The starting design was an 84-residue helical minibinder that rested its second and third helices against the glycine cleavage system H protein. All structures and binding outcomes described here were computed, and no affinity measurement supports them.

Target sequence: MNTPKELRYTKEHEWVRVEGENVRIGITDYAQSELGDIVFVELPEVGAEVTANEPFGSVESVKTVSELYAPISGTVVEVNEALNDHPEYVNESPYDKAWMIVVKPNDLSEIDNLLTAEQYEAMINEG

Starting binder sequence: SREEYEEFAREALEFLKKVLAFVKKIPIDKLSKEELKELKEILWRAAYKARKVGRKVRSKELRREFDRVYEELLEIMREVVDRL

Predicted structure:
């Protein structure tokens, strides 16, 4: 199970990469393994506002529909449209090809509230 | 155009209904693991198409038909995955 050290994580299995003033968001390798084969990904449009701990989209797998929770509040500035044609990238490349949105945060310091890789790994290993 | 897309969607739906009817006749409990993997791929592609096309149609009636086909395909796919 891959949990990159440089990322921050939510309890809902989203990852966050800081990229200058913006943040890039997707779901973890653990999450995709638990969901199974991804059939559909629903993401917001560029310009949408997202609110920390509220849904911004969803993933649909063979097993279930799971909501995607925003790690931080802000404005969506990029959306990964490749996932419209290639939802399987979520299974194959969760940290590279399958990034989902880029957000310009209202307050970048909110990332300090997120889990480190060590804290996230401890959380998923308790189960 | 919207009219062209809706005609395309109706044709896609008819094809997907034929795929669904065909896969429902397959005795999943008798398939080899290799045959199950092939069936999973067919189901995945059909479900993906049903969802992708169905989400873009404006007709509520047509969307409901795509949703029904999608859910039925996922149900069969879950049975296949459980055996892999």
């Amino acid at each position: 199970m891959n949990t990159p050290k440089e990322l921050r994580y939510t309890k809902e299995h989203e990852w966050v990469r800081v990229e200058g003033e913006n943040v890039r968001i997707g779901i973890t390798d653990y999450a995709q393994s638990e969901l199974g084969d991804i059939v559909f990904v629903e993401l917001p449009e560029v310009g949408a506002e997202v609110t920390a701990n509220e849904p911004f989209g969803s993933v649909e797998s063979v097993k279930t529909v799971s909501e995607l929770y925003a790690p931080i509040s802000g404005t969506v500035v990029e959306v990964n449209e490749a996932l419209n044609d290639h939802p399987e990238y979520v299974n194959e490349s969760p940290y590279d090809k399958a990034w989902m949105i880029v957000v310009k945060p209202n307050d970048l310091s909110e990332i300090d509230n997120l889990l480190t890789a060590e804290q996230y790994e401890a959380m998923i290993n308790e189960g | 155009s919207r009219e062209e897309y809706e005609e395309f969607a109706r044709e896609a739906l008819e094809f997907l209904k034929k795929v669904l009817a065909f896969v429902k006749k397959i005795p999943i409990d008798k398939l080899s693991k290799e045959e199950l993997k092939e069936l999973k791929e067919i189901l995945w592609r059909a479900a993906y198409k049903a969802r992708k096309v169905g989400r873009k149609v404006r007709s509520k009636e047509l969307r409901r038909e795509f949703d029904r086909v999608y859910e039925e395909l996922l149900e069969i796919m879950r049975e296949v995955v459980d055996r892999l």

The target site combined nonpolar side chains (V39 and F40 on a strand, V62 in a loop, P87 on a helix) with several acidic ones. From the binder's second helix, K40, R51, K52 and R55 formed salt bridges with target D37, E60, D85 and E42, respectively, and R51 and R55 also lay against target F40. Binder W44 hydrogen-bonded to the target backbone at I38 and covered V39, P87 and E88, while binder Y48 bonded to the target backbone at N84 and leaned on D85 and P87. On the third helix, Y70 hydrogen-bonded to target E60, and M77 and R78 both met target V62, with R78 also bonding to its backbone. This design was the initial reference, meaning the best design so far, on which each change was made and judged.

The first design, M77→F, was predicted to bind far more weakly. Methionine had rested against target V62, whereas the phenylalanine variant could not be placed on the target with confidence. A rigid aromatic ring may have fitted poorly where a flexible chain had sat.

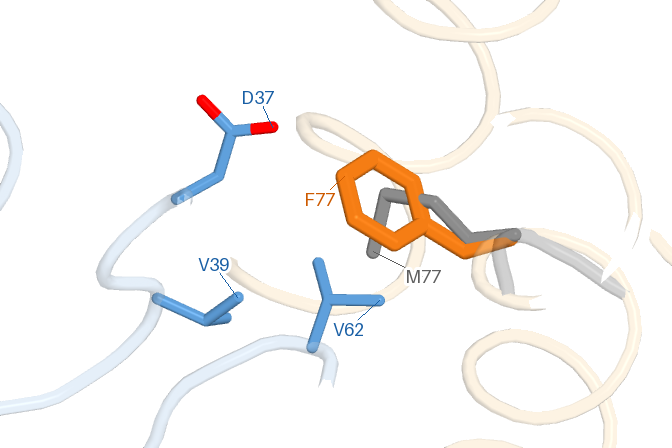
M77→F laid onto the earlier pose near target D37, V39 and V62, with the old side chain gray, the new one orange and target residues blue. Dashes in these pictures mark polar contacts in a single prediction; only those that persist from model to model count as bonds in the text.

R55→A left predicted binding about the same, and the reference was retained. Alanine gave up the salt bridge to target E42 and the contact with target F40, while binder R51 gained packing against target E60. The interactions at position 55 therefore appeared dispensable, perhaps because exposed ion pairs compete with water.

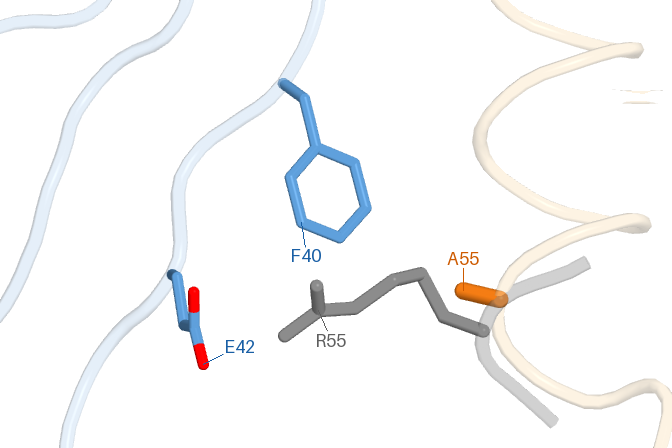
R55→A beside target F40 and E42.

With M77→G, the design became a much poorer predicted binder. No reliable binding arrangement emerged. Glycine removed the side chain that had met target V62, and it also tends to destabilize helices, so either effect could have contributed.

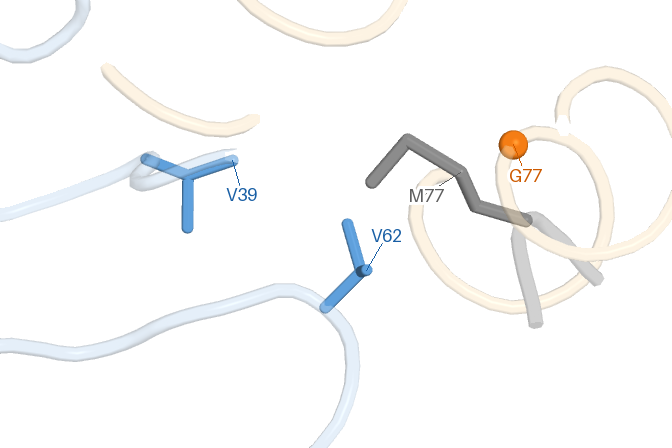
M77→G near target V39 and V62.

At the next position along, R78→A was predicted to impair binding severely. Arginine had both lain against target V62 and hydrogen-bonded to its backbone. A methyl group offers neither that reach nor a donor, which may explain why the binder's placement became uncertain.

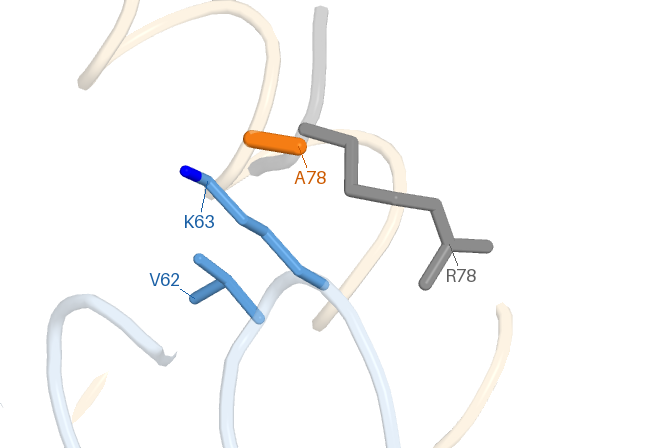
R78→A with target V62 and K63.

K40→I also gave a far poorer predicted binder. Isoleucine could not replace lysine's salt bridge to target D37, and the modelled complex was poorly defined. This charge pair seemed to matter more than the one at position 55, although a β-branched residue in the helix may have carried its own cost.

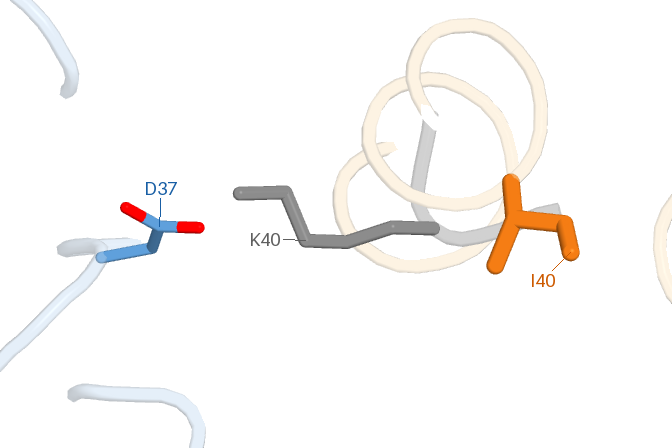
K40→I opposite target D37.

The design carrying M77→Q was predicted to bind much more weakly, and its position on the target was unresolved. Glutamine resembles methionine in length and flexibility but ends in a polar amide. Together with the phenylalanine and glycine results, this suggested that the spot beside target V62 called for a nonpolar side chain of suitable shape.

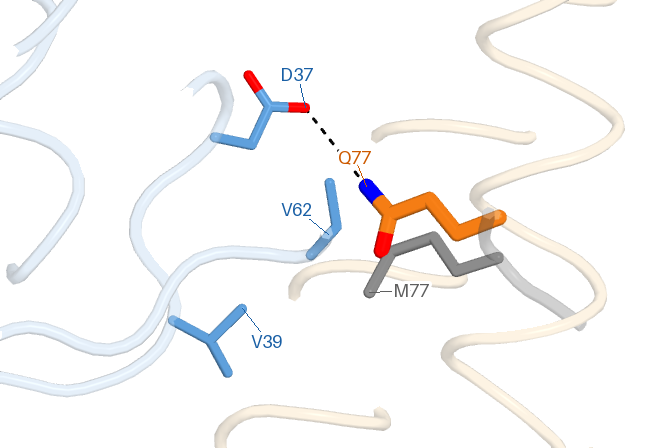
M77→Q near target D37, V39 and V62.

A47→W, R51→M and R78→W, made together, were predicted to impair binding greatly. They added bulk where binder A47 had only grazed target V39, removed the charge paired with target E60, and replaced the arginine bonded to the backbone of target V62. The resulting complex was too uncertain to interpret, and the loss could not be assigned to any one change.

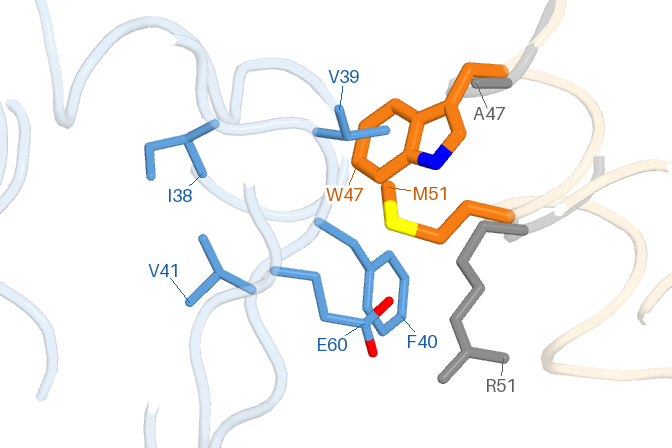
R51→M and A47→W superimposed on the earlier pose, near target V39, F40 and E60.

Y48→N was predicted to improve binding, and this design became the reference. Tyrosine had reached target N84, D85 and P87, whereas the shorter asparagine hydrogen-bonded to the backbone of target V39. Binder K52 also gained contact with target F40. A compact polar residue may have let the second helix settle more comfortably against the target strand.

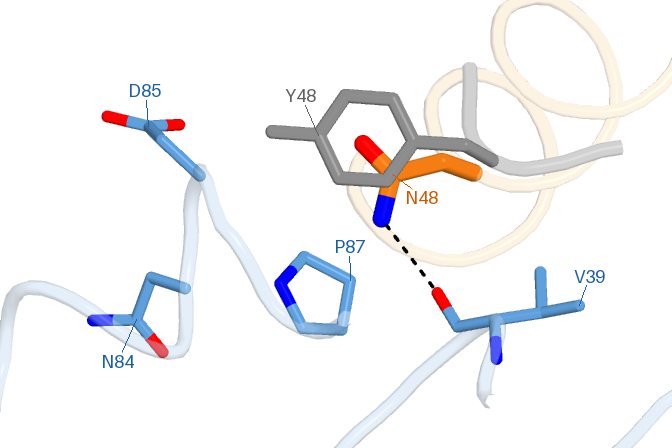
Y48→N among target V39, N84, D85 and P87.

Made on that new reference, N48→R yielded a poorer predicted binder. Arginine kept the backbone bond to target V39, added one to target N84, and lay against target V39 and P87, but binder W44 lost its own contact with V39. The longer side chain may have competed with its neighbour, so that its added contacts brought no net benefit.

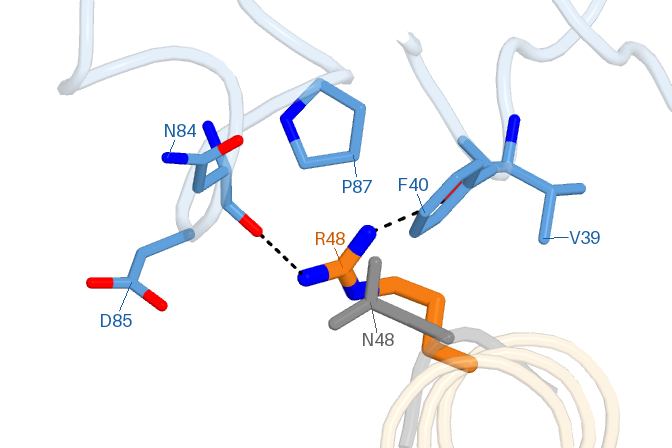
N48→R with target V39, F40, N84, D85 and P87.

A design combining N48→E, R51→A and R78→F was predicted to bind far more weakly and had no dependable docked arrangement. It lacked the side chains that had bonded to target V39, E60 and V62, and it brought a negative charge toward an acidic surface. Any of these differences could have been responsible.

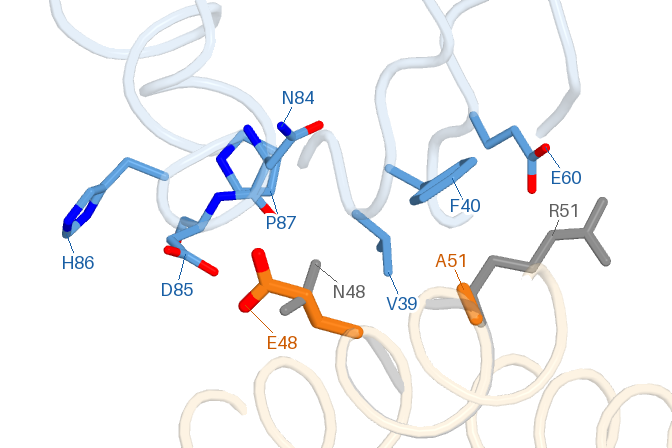
N48→E and R51→A laid onto the earlier pose, near target V39, F40, E60 and N84.

R2→N made no appreciable difference to predicted binding and was not carried forward. The position lay on the binder's first helix, where neither residue made lasting contact with the target.

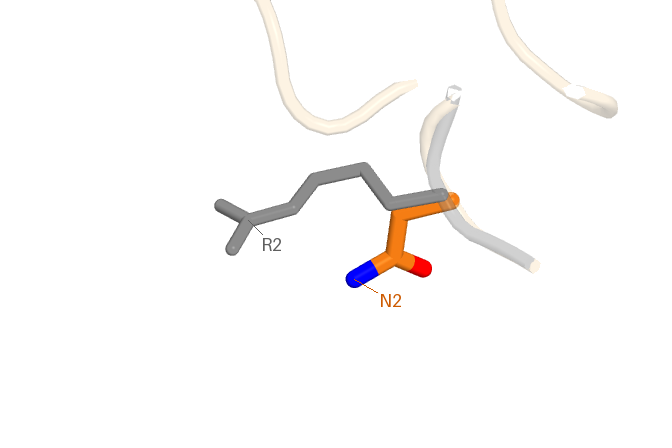
R2→N, with no target residue close enough to be drawn.

The combination of W44→R, R55→K and M77→L was predicted to bind more tightly and became the reference. Like tryptophan, R44 bonded to the backbone of target I38 and touched target E88. It no longer covered target V39 and P87, but it lay along target D37, formed a salt bridge with it, and hydrogen-bonded to target N91. Binder K55 and L77 preserved their predecessors' contacts. Elsewhere, binder K40 gained packing against target D37, and binder N48 and K52 gained bonds to the backbone of target N84. An extra positive charge among acidic residues was a plausible source of the gain, but R44 was never tested alone.

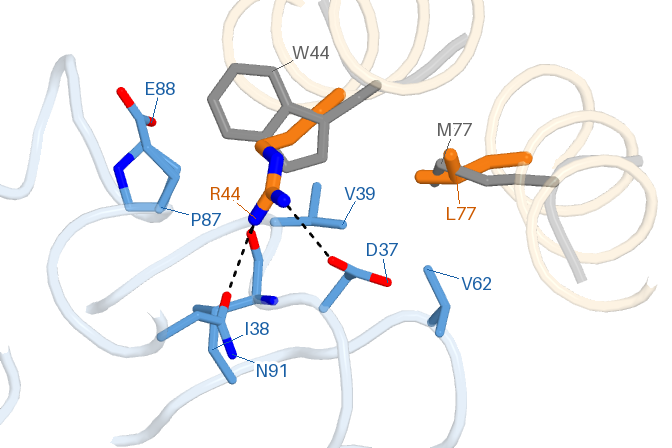
W44→R and M77→L amid target D37, I38, V39, V62, E88 and N91.

Reversing a charge with R51→E produced a much poorer predicted binder. Arginine had lain across target F40 and paired with target E60, whereas the glutamate variant could not be positioned reliably. Repulsion from E60 was a likely cause, and the result suggested that losing R51 had also burdened the earlier combinations that replaced it.

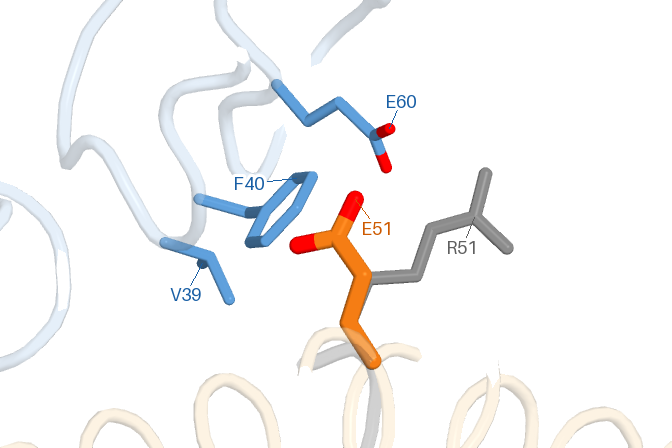
R51→E overlaid on the earlier pose beside target V39, F40 and E60.

L77→M, which restored the original residue, was predicted to improve binding and was adopted into the reference. Leucine had touched only target V62, while methionine now reached target V39 as well, probably because its longer, unbranched chain could span the gap between them. The earlier combined gain therefore seemed to have come in spite of leucine.

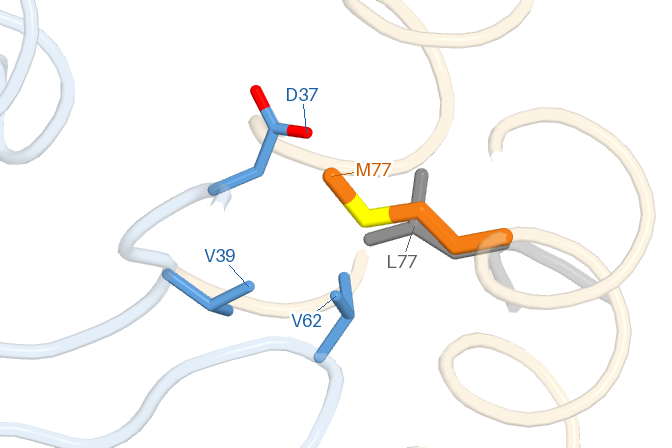
L77→M near target D37, V39 and V62.

Together, R44→H, N48→H and K49→L were predicted to impair binding severely. H44 kept the backbone bond to target I38 and touched target V39, but lost the salt bridge to target D37 and the contacts that arginine made with target P87 and E88 in this reference. H48 reproduced asparagine's contacts, and position 49 had no steady partner before or after. Binder K52 also lost its contact with target F40 and its bond to target N84, and binder M77 lost target V39. Reduced positive charge may have contributed, though the changes were not separated.

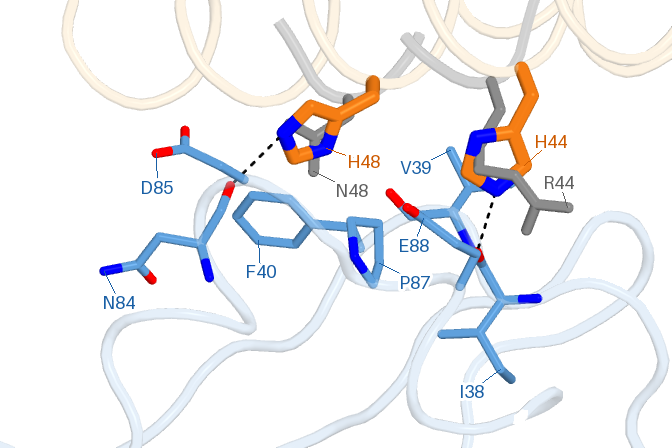
N48→H and R44→H with target I38, V39, N84, P87 and E88.

On its own, A47→W gave a design predicted to bind far more weakly. Where alanine had scarcely reached target V39, tryptophan pressed against both V39 and V62, and binder R44 gained packing on target D37. However, binder Y70 and L74 lost their contacts with target V39, and binder K52 lost target F40. The large ring apparently displaced packing that the surrounding residues already supplied.

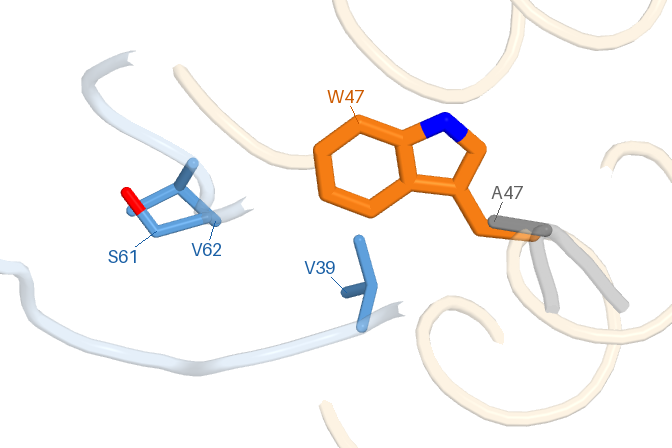
A47→W beside target V39, S61 and V62.

N48→R, repeated on the current reference, made a far poorer predicted binder. Arginine retained the backbone bond to target N84 and the contact with target P87, and it also touched target D85. It lost the backbone bond to target V39, however, and binder K52 no longer bonded to N84. Arginine had thus fared worse than asparagine with or without the V39 bond, which pointed to side-chain size as part of the explanation.

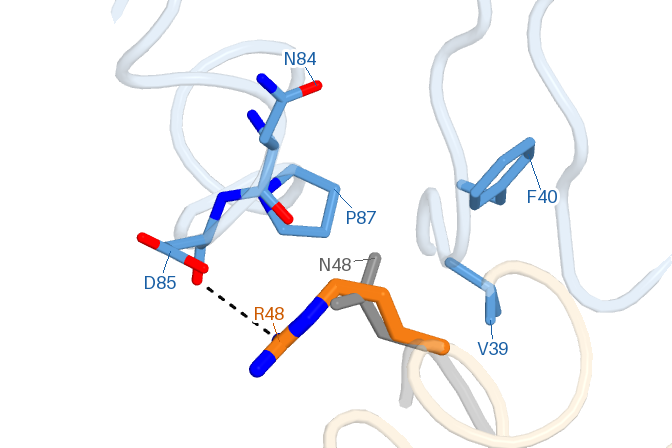
N48→R near target V39, F40, N84, D85 and P87.

The best design overall was the one obtained by restoring M77. It differed from the start by W44→R, Y48→N and R55→K, had a confidently modelled interface, and was predicted to bind far more tightly than the starting design.

Final binder sequence: SREEYEEFAREALEFLKKVLAFVKKIPIDKLSKEELKELKEILRRAANKARKVGKKVRSKELRREFDRVYEELLEIMREVVDRL

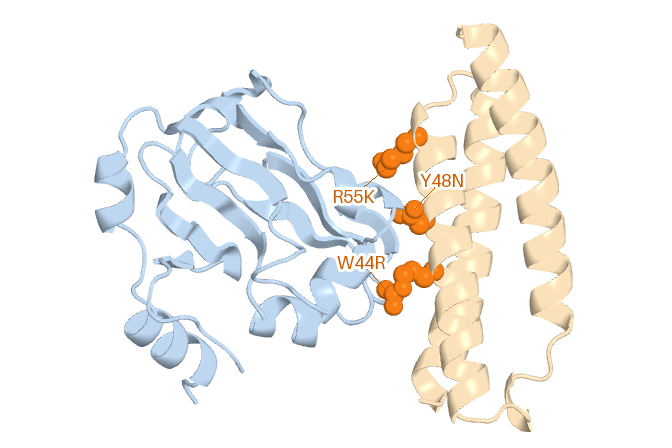
The whole final complex, with the target pale blue, the binder pale orange and side chains that differ from the start as orange spheres.

Overall, the predictions favored a binder that met this target's acidic residues with long, positively charged side chains. On the second helix, these were K40 and R44 at target D37, R51 across target F40 and E60, and K52 at target D85. Single changes supported K40 and R51, whereas R44 was supported only in combination and K52 only by its contacts. Position 55 tolerated alanine. Position 48 did best with a compact asparagine bonding to the target backbone at V39 and N84.

On the third helix, the predictions favored a flexible, nonpolar methionine at position 77 spanning target V39 and V62, and an arginine at position 78 holding the V62 backbone. Binder Y70 and L74, though never varied, completed the packing around target V39. The predictions argued against removing the basic side chains at binder positions 40 and 78, placing an acid at 51, putting bulky residues at 47 or 48, and giving 77 an aromatic, polar or absent side chain.